Side-chain chemistry of a minibinder against a salivary secreted peptide

A site that mixes hydrocarbon, charged side chains and exposed backbone poses a problem of desolvation: nonpolar groups give up water readily, whereas polar groups need a new partner in exchange. The target, a salivary secreted peptide from Papilionidae, spreads such a mixture over helix, strands and loops. The binder is a 66-residue protein with two helices. All structures and binding effects described here are computed, and none is measured.

Target sequence: MASKGILLAAICIFYLATQVQGNGDLTAGYTYGATKIHHEIYTKKALPLQKRVEEIEIKAPHNKTIQAVVVKDLKGNGESYIKRGGIGMDSVTLKLKSEKGHGFKFSVDVYA

Starting binder sequence: SEEEEREILETQLMIMMIQYAMAKEVYDRAVERNKNGKNKKKIKKIKLQLKIMKIMIMIVMKMINQ

Each mutant carries substitutions in the binder and is compared with the baseline, the best design up to that point, which is initially the starting sequence.

The first mutant combines Glu5→Asn and Met63→Phe. Glu5, in the first helix, grazes target Lys4, while Met63, in the second, rests on target Ser3, Ile6 and Leu7. With both in place, the target is predicted to be engaged about as well as by the baseline, which stands. Asn5 has no lasting partner and Phe63 covers the same residues as methionine, suggesting that the ring adds little.

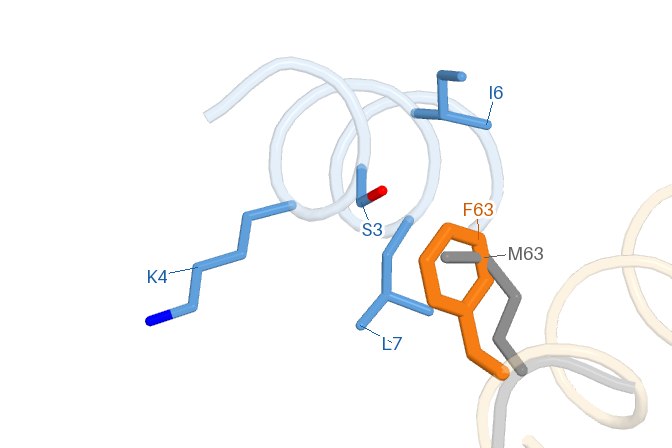
Met63→Phe, with the old side chain in gray, the new one in orange, and target Ser3, Lys4, Ile6 and Leu7 in blue. In every panel, a dashed line is a polar contact in that particular model; the discussion ignores those that don't recur across predictions.

Gln19→Ile and Met56→Trp alter one position in each helix. Binder Gln19 lies against target Phe14, Tyr15 and Tyr30, hydrogen bonding to Tyr15 and the Gly29 backbone; Met56 contacts target Ala10, Ile13 and Phe14. The predicted affinity falls steeply. No reliable bound arrangement emerges, so lost hydrogen bonds and the bulk of tryptophan are only possible causes.

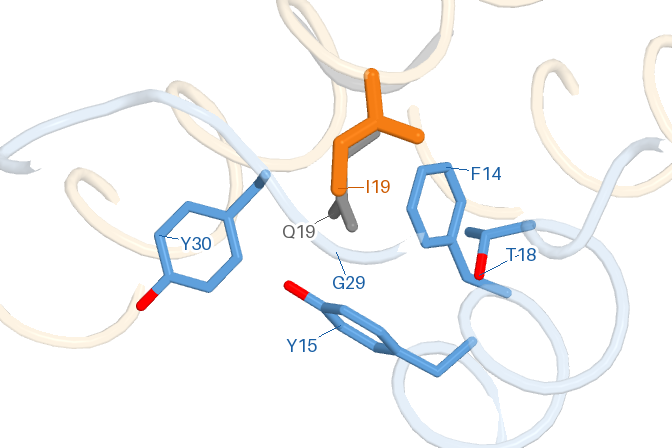
Gln19→Ile laid onto the earlier design's pose, beside target Phe14, Tyr15, Gly29 and Tyr30.

Gln19→Tyr, again with Met56→Trp, replaces the same neighbours of target Phe14. Modelled binding drops sharply. The binder again cannot be placed with certainty, and the shared tryptophan prevents a separate judgement of tyrosine.

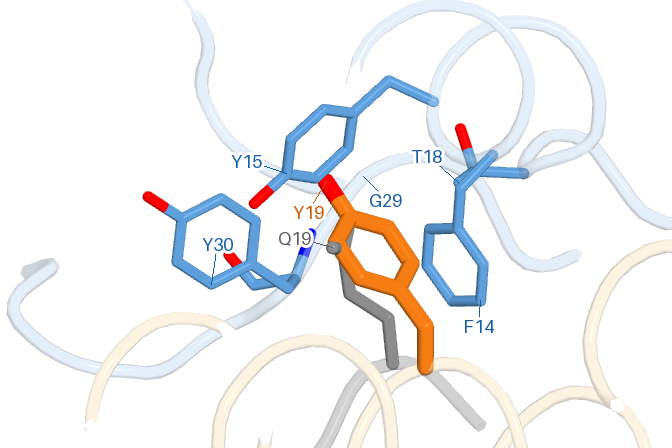
Gln19→Tyr with target Phe14, Tyr15, Gly29 and Tyr30.

Gln12→Leu and Gln19→Arg replace first-helix glutamines that both hydrogen bond to target Tyr15; Gln12 also touches target Ile11. This mutant is predicted to bind better and becomes the baseline. Leu12 meets target Cys12. Arg19 lies along target Tyr15, Thr27, Ala28 and Gly29, hydrogen bonding to the backbone of Thr18, Thr27 and Gly29 and to the Thr27 side chain. Its long reach and donor-rich guanidinium group plausibly suit backbone carbonyls, although leucine may share the credit.

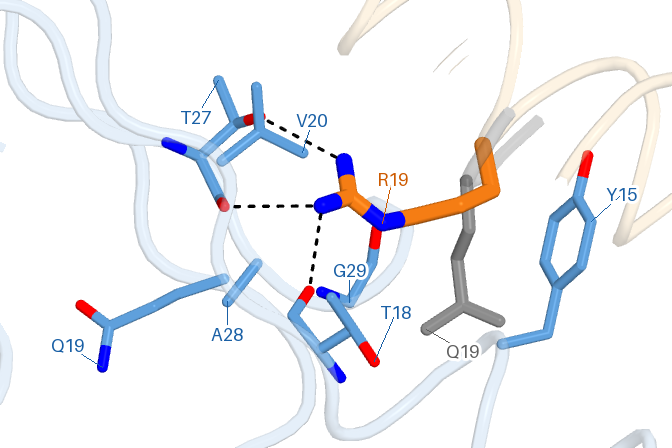
Gln19→Arg with target Tyr15, Thr18, Thr27, Ala28 and Gly29.

Further along the first helix come Val26→Ala and Arg29→Trp. Val26 touches target Val20, Asp25 and Thr27, while Arg29 forms a salt bridge with target Asp25 and a hydrogen bond to the Asp73 backbone. With these substitutions, the target is expected to be engaged far less well. The complex is unresolved, but reduced nonpolar contact and a lost charge pair could each contribute.

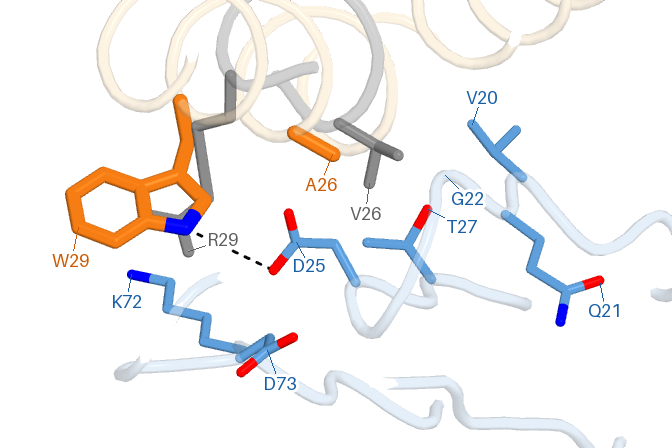
Arg29→Trp and Val26→Ala with target Val20, Asp25, Thr27 and Asp73.

Glu5→Asp and Gln49→Pro change a glutamate now paired with target Lys4 and a second-helix glutamine bonded to the backbone of target Gln19. The computed affinity stays about where it was, and the baseline is retained. Asp5 only brushes target Met1, and Pro49 target Val20. Both polar contacts appear dispensable here, though the contacts do not explain why a helical proline is tolerated.

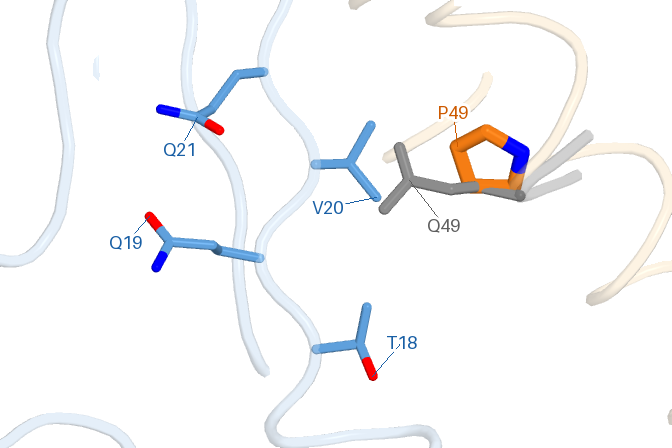
Gln49→Pro with target Thr18, Gln19, Val20 and Gln21.

Arg19→His and Arg33→Leu replace, respectively, the arginine bonded around target Thr27 and one that pairs with target Asp25, bonds to the Asp73 backbone and touches Gly76. Predicted binding drops by a wide margin. There is no dependable structure to inspect, but histidine probably lacks the reach of arginine, and leucine cannot form a salt bridge.

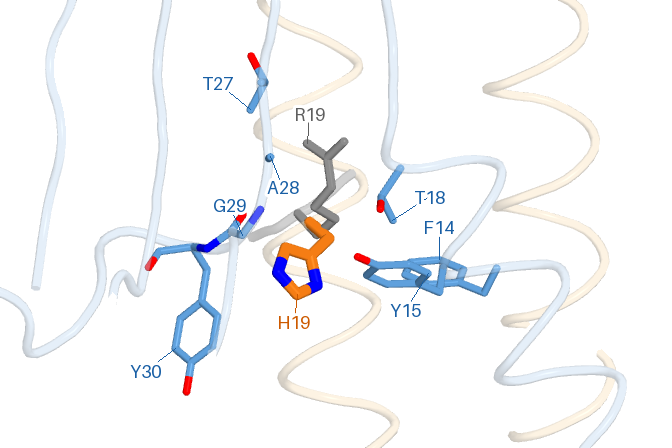
Arg19→His with target Tyr15, Thr18, Thr27 and Gly29.

Arg29→Ser shortens a partner of target Asp25 and Asp73, while Gln66→Lys changes the terminal residue, which skims target Lys4. The mutant is predicted to bind worse and is set aside. Ser29 scarcely reaches target Lys72, and Lys66 has no stable contact. Since Gln66 made so little contact, losing the Arg29 interactions is the likelier cause.

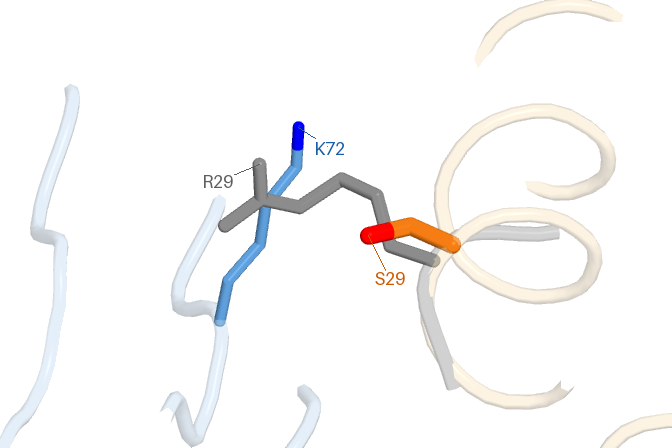
Arg29→Ser near target Lys72, with the old binder laid onto the new pose.

Glu2→Lys and Met16→Leu both lie in the first helix. Glu2 has no regular partner, whereas Met16 touches target Ile11 and Tyr15 and bonds to the latter through its own backbone. The target is predicted to be engaged better, and both substitutions join the baseline. Lys2 remains free, while binder Leu16 settles on target Cys12. Binder Leu12, Ile52 and Met56 gain contacts with target Ala9, Tyr15 and Cys12, respectively, as some others lapse. A better fit against the target helix seems likely, though the charge reversal may also matter.

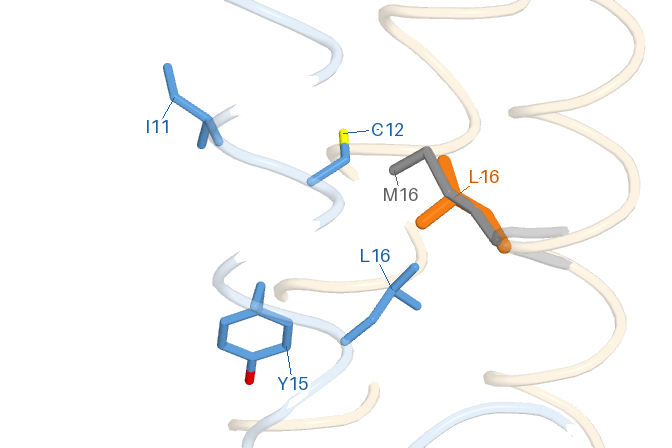
Met16→Leu with target Ile11, Cys12, Tyr15 and Leu16.

In the second helix, Gln49→Glu accompanies Met56→Leu. Gln49 bonds to the target Gln19 backbone and touches Val20; Met56 covers target Cys12 and Tyr15. The modelled affinity falls. Glu49 bonds to target Tyr15 instead and Leu56 keeps the partners of methionine, but binder Arg19 loses its hydrogen bonds to target Thr27. The cost may therefore arise partly at a distance from the substitutions.

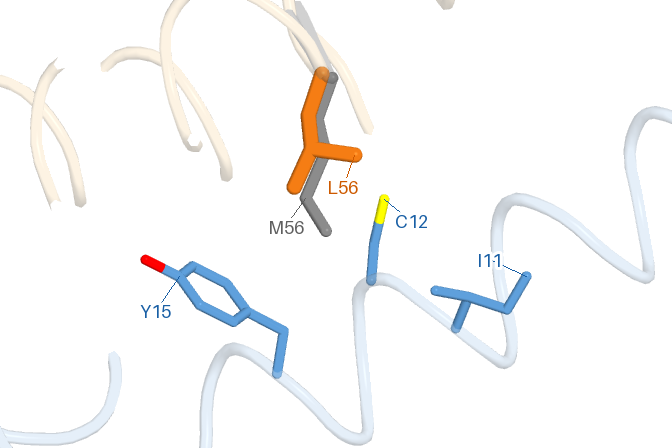
Met56→Leu with target Ile11, Cys12 and Tyr15.

Arg19→Met is paired with Met56→Tyr. Arg19 now touches target Leu16 as well as its backbone partners, and Met56 sits on target Cys12 and Tyr15. Computed binding drops greatly, leaving no trustworthy placement. Methionine is long but cannot donate the hydrogen bonds of arginine, and tyrosine might crowd the target helix.

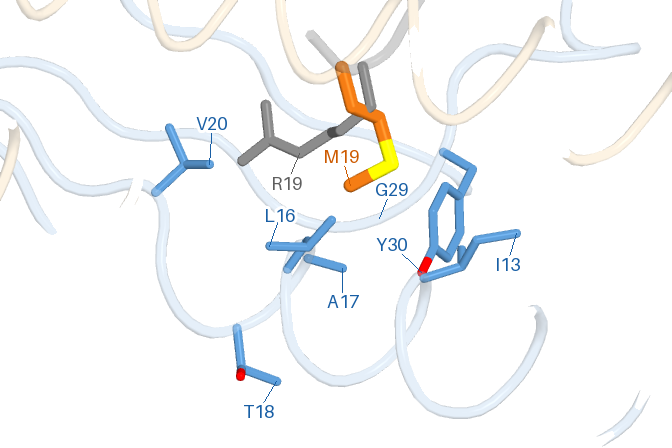
Arg19→Met with target Leu16, Thr18, Gly29 and Tyr30.

Leu12→Ile and Arg19→Gln alter a contact with target Ala9 and Cys12 and the bonds to target Thr18, Thr27 and Gly29. This mutant is predicted to bind far worse and is discarded. Ile12 retains only Ala9, while the glutamine touches target Leu16 and bonds to its backbone. It seems too short to span the site that arginine occupies.

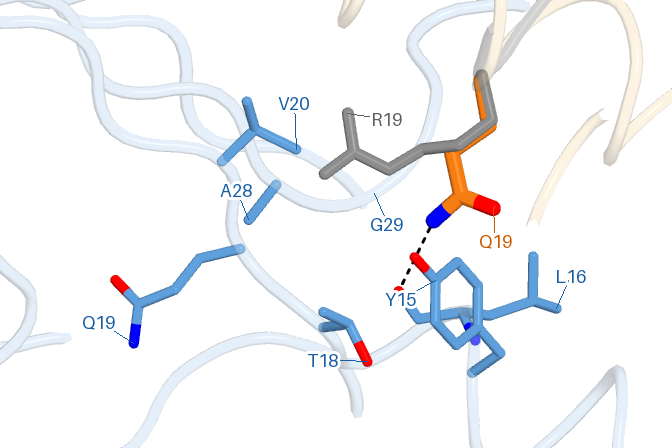
Arg19→Gln with target Tyr15, Leu16, Thr18 and Gly29.

Arg19→Gln next appears with Thr11→Lys, at a first-helix position without a persistent contact. The target is engaged worse than by the baseline in the prediction. Lys11 finds no partner, and the glutamine merely rests on target Leu16, which points to the missing arginine hydrogen bonds as the cause.

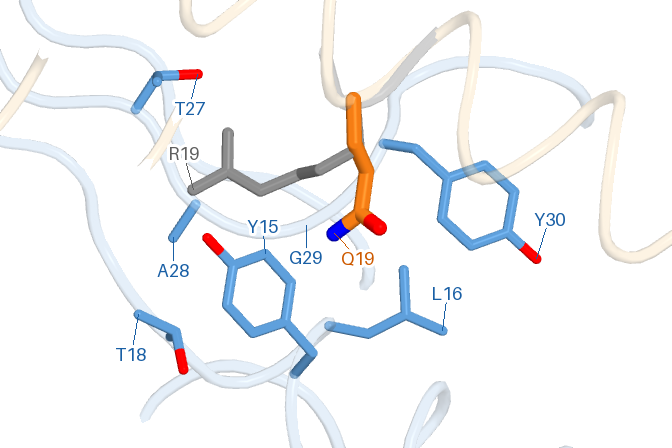
Arg19→Gln with target Leu16, Thr27, Gly29 and Tyr30.

Another mutant joins Arg19→Gln to Glu5→Ser, where the glutamate lightly touches target Gly5. The expected affinity falls. Ser5 is disengaged, and the glutamine touches target Leu16 and bonds to its backbone. The recurring loss implicates position 19 and suggests that Leu12→Ile added a penalty of its own.

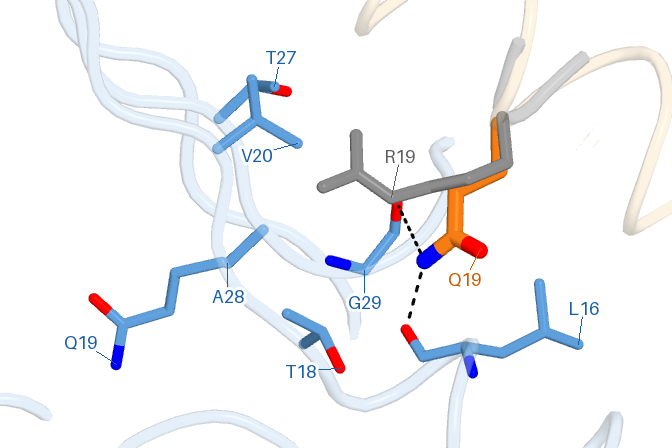
Arg19→Gln with target Leu16, Thr18, Val20 and Thr27.

Ile18→His and Arg19→Leu change adjacent residues, the first lying on target Tyr32 and the second bonded to the target backbone. Predicted binding drops severely, and the geometry is uncertain. The inability of the leucine side chain to hydrogen bond is a plausible reason, but the effect of histidine cannot be separated.

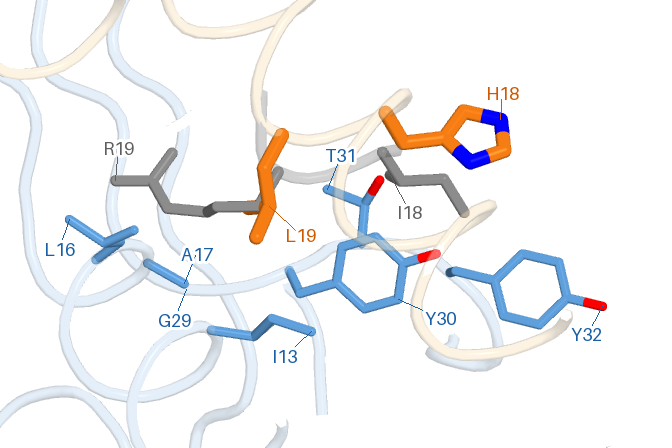
Arg19→Leu and Ile18→His with target Leu16, Gly29, Tyr30 and Tyr32.

Met14→Lys and Ile18→Glu put charges at two first-helix positions that lean on target Tyr32. The mutant is predicted to bind better and is kept as the baseline. Lys14 makes no sustained contact, but Glu18 lies against target Tyr30 and Thr31, hydrogen bonding to the Thr31 side chain and the backbone of Thr31 and Tyr32. Binder Thr11 and Ile15 take over contact with Tyr32. The carboxylate probably satisfies loop donors that isoleucine cannot, although neither substitution is tested alone.

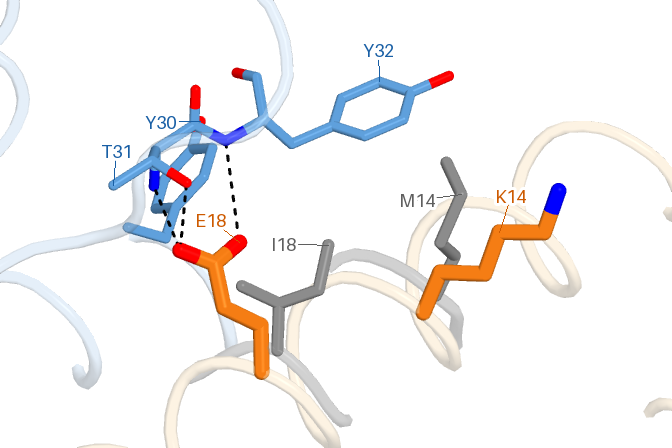
Ile18→Glu and Met14→Lys with target Tyr30, Thr31 and Tyr32.

Ala23→Leu enlarges a first-helix residue facing target Val20, and Glu25→Arg reverses a charge paired with target Lys72. With these in place, the target is predicted to be engaged much more weakly. No credible complex is obtained; crowding at the valine and repulsion from the lysine are both reasonable inferences.

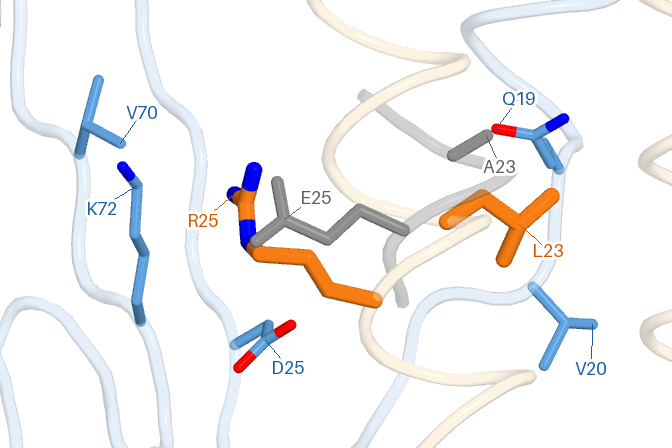
Ala23→Leu and Glu25→Arg with target Val20, Asp25 and Lys72.

Ile52→Phe and Met53→Trp introduce rings at second-helix positions touching target Tyr15. The computed affinity falls. Both rings keep that contact and Trp53 also reaches target Leu16, but binder Leu16 loses touch with that residue, and binder Arg19 no longer rests against target Thr27. The added bulk may displace the first helix.

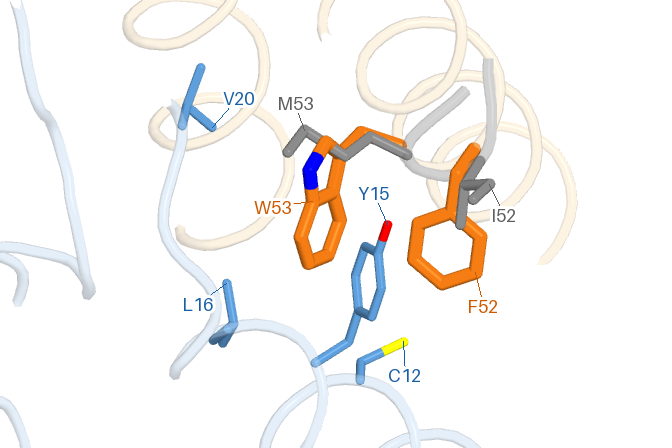
Met53→Trp and Ile52→Phe with target Cys12, Tyr15, Leu16 and Val20.

Glu5→Leu and Arg19→Ser replace a glutamate now bonded to the target Gly5 backbone and the arginine bonded to target Thr18, Thr27 and Gly29. Modelled binding drops. Leu5 has no settled partner, Ser19 touches only target Tyr15, and binder Glu18 loses its bond to the target Tyr32 backbone. Arginine may thus help to position its neighbour as well.

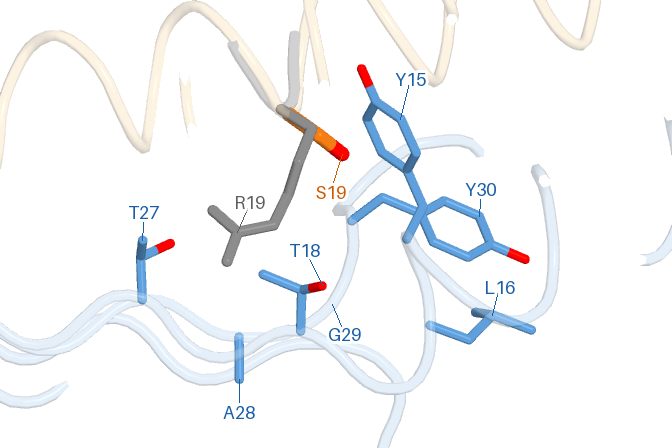
Arg19→Ser with target Tyr15, Thr18, Thr27 and Gly29.

The best design overall carries Glu2→Lys, Gln12→Leu, Met14→Lys, Met16→Leu, Ile18→Glu and Gln19→Arg. It is predicted to bind far better than the starting binder, and its interface is modelled with confidence.

Final binder sequence: SKEEEREILETLLKILMERYAMAKEVYDRAVERNKNGKNKKKIKKIKLQLKIMKIMIMIVMKMINQ

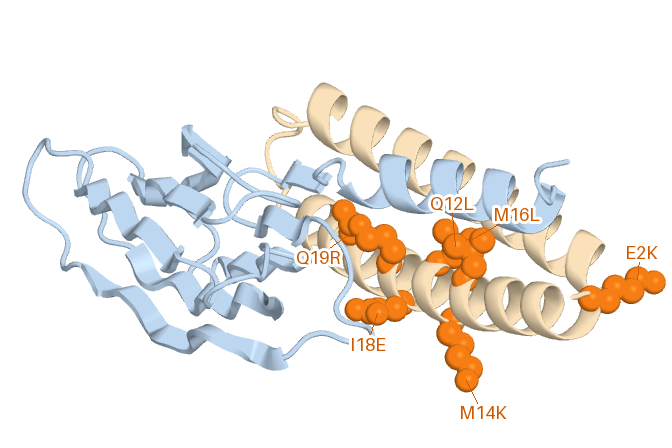
The whole final complex, with the target in pale blue, the binder in pale orange and the side chains that differ from the start as orange spheres.

Against this target, the predictions favor a first helix that supplies hydrogen-bond partners to exposed backbone. The strongest case is binder Arg19, which reaches target Thr18, Thr27 and Gly29; every mutant that removes it has weaker predicted binding. Beside it, Glu18 offers acceptors to target Thr31 and Tyr32. The predictions also favor retaining binder Arg29 and Arg33 opposite target Asp25, and binder Glu25 opposite target Lys72, although the evidence for each comes from paired substitutions.

For nonpolar contact, the predictions favor side chains of moderate size: leucines at binder positions 12 and 16 against target Cys12, binder Ile52, Met53 and Met56 around target Tyr15, and binder Ala23 and Val26 at target Val20. Binder positions 5 and 63 appear more permissive. The changes to avoid, on this computed evidence, are large rings at positions 52, 53 and 56, disruption of the salt bridges to target Asp25 and Lys72, and any replacement at position 19 that gives up the reach and hydrogen-bond donors of arginine.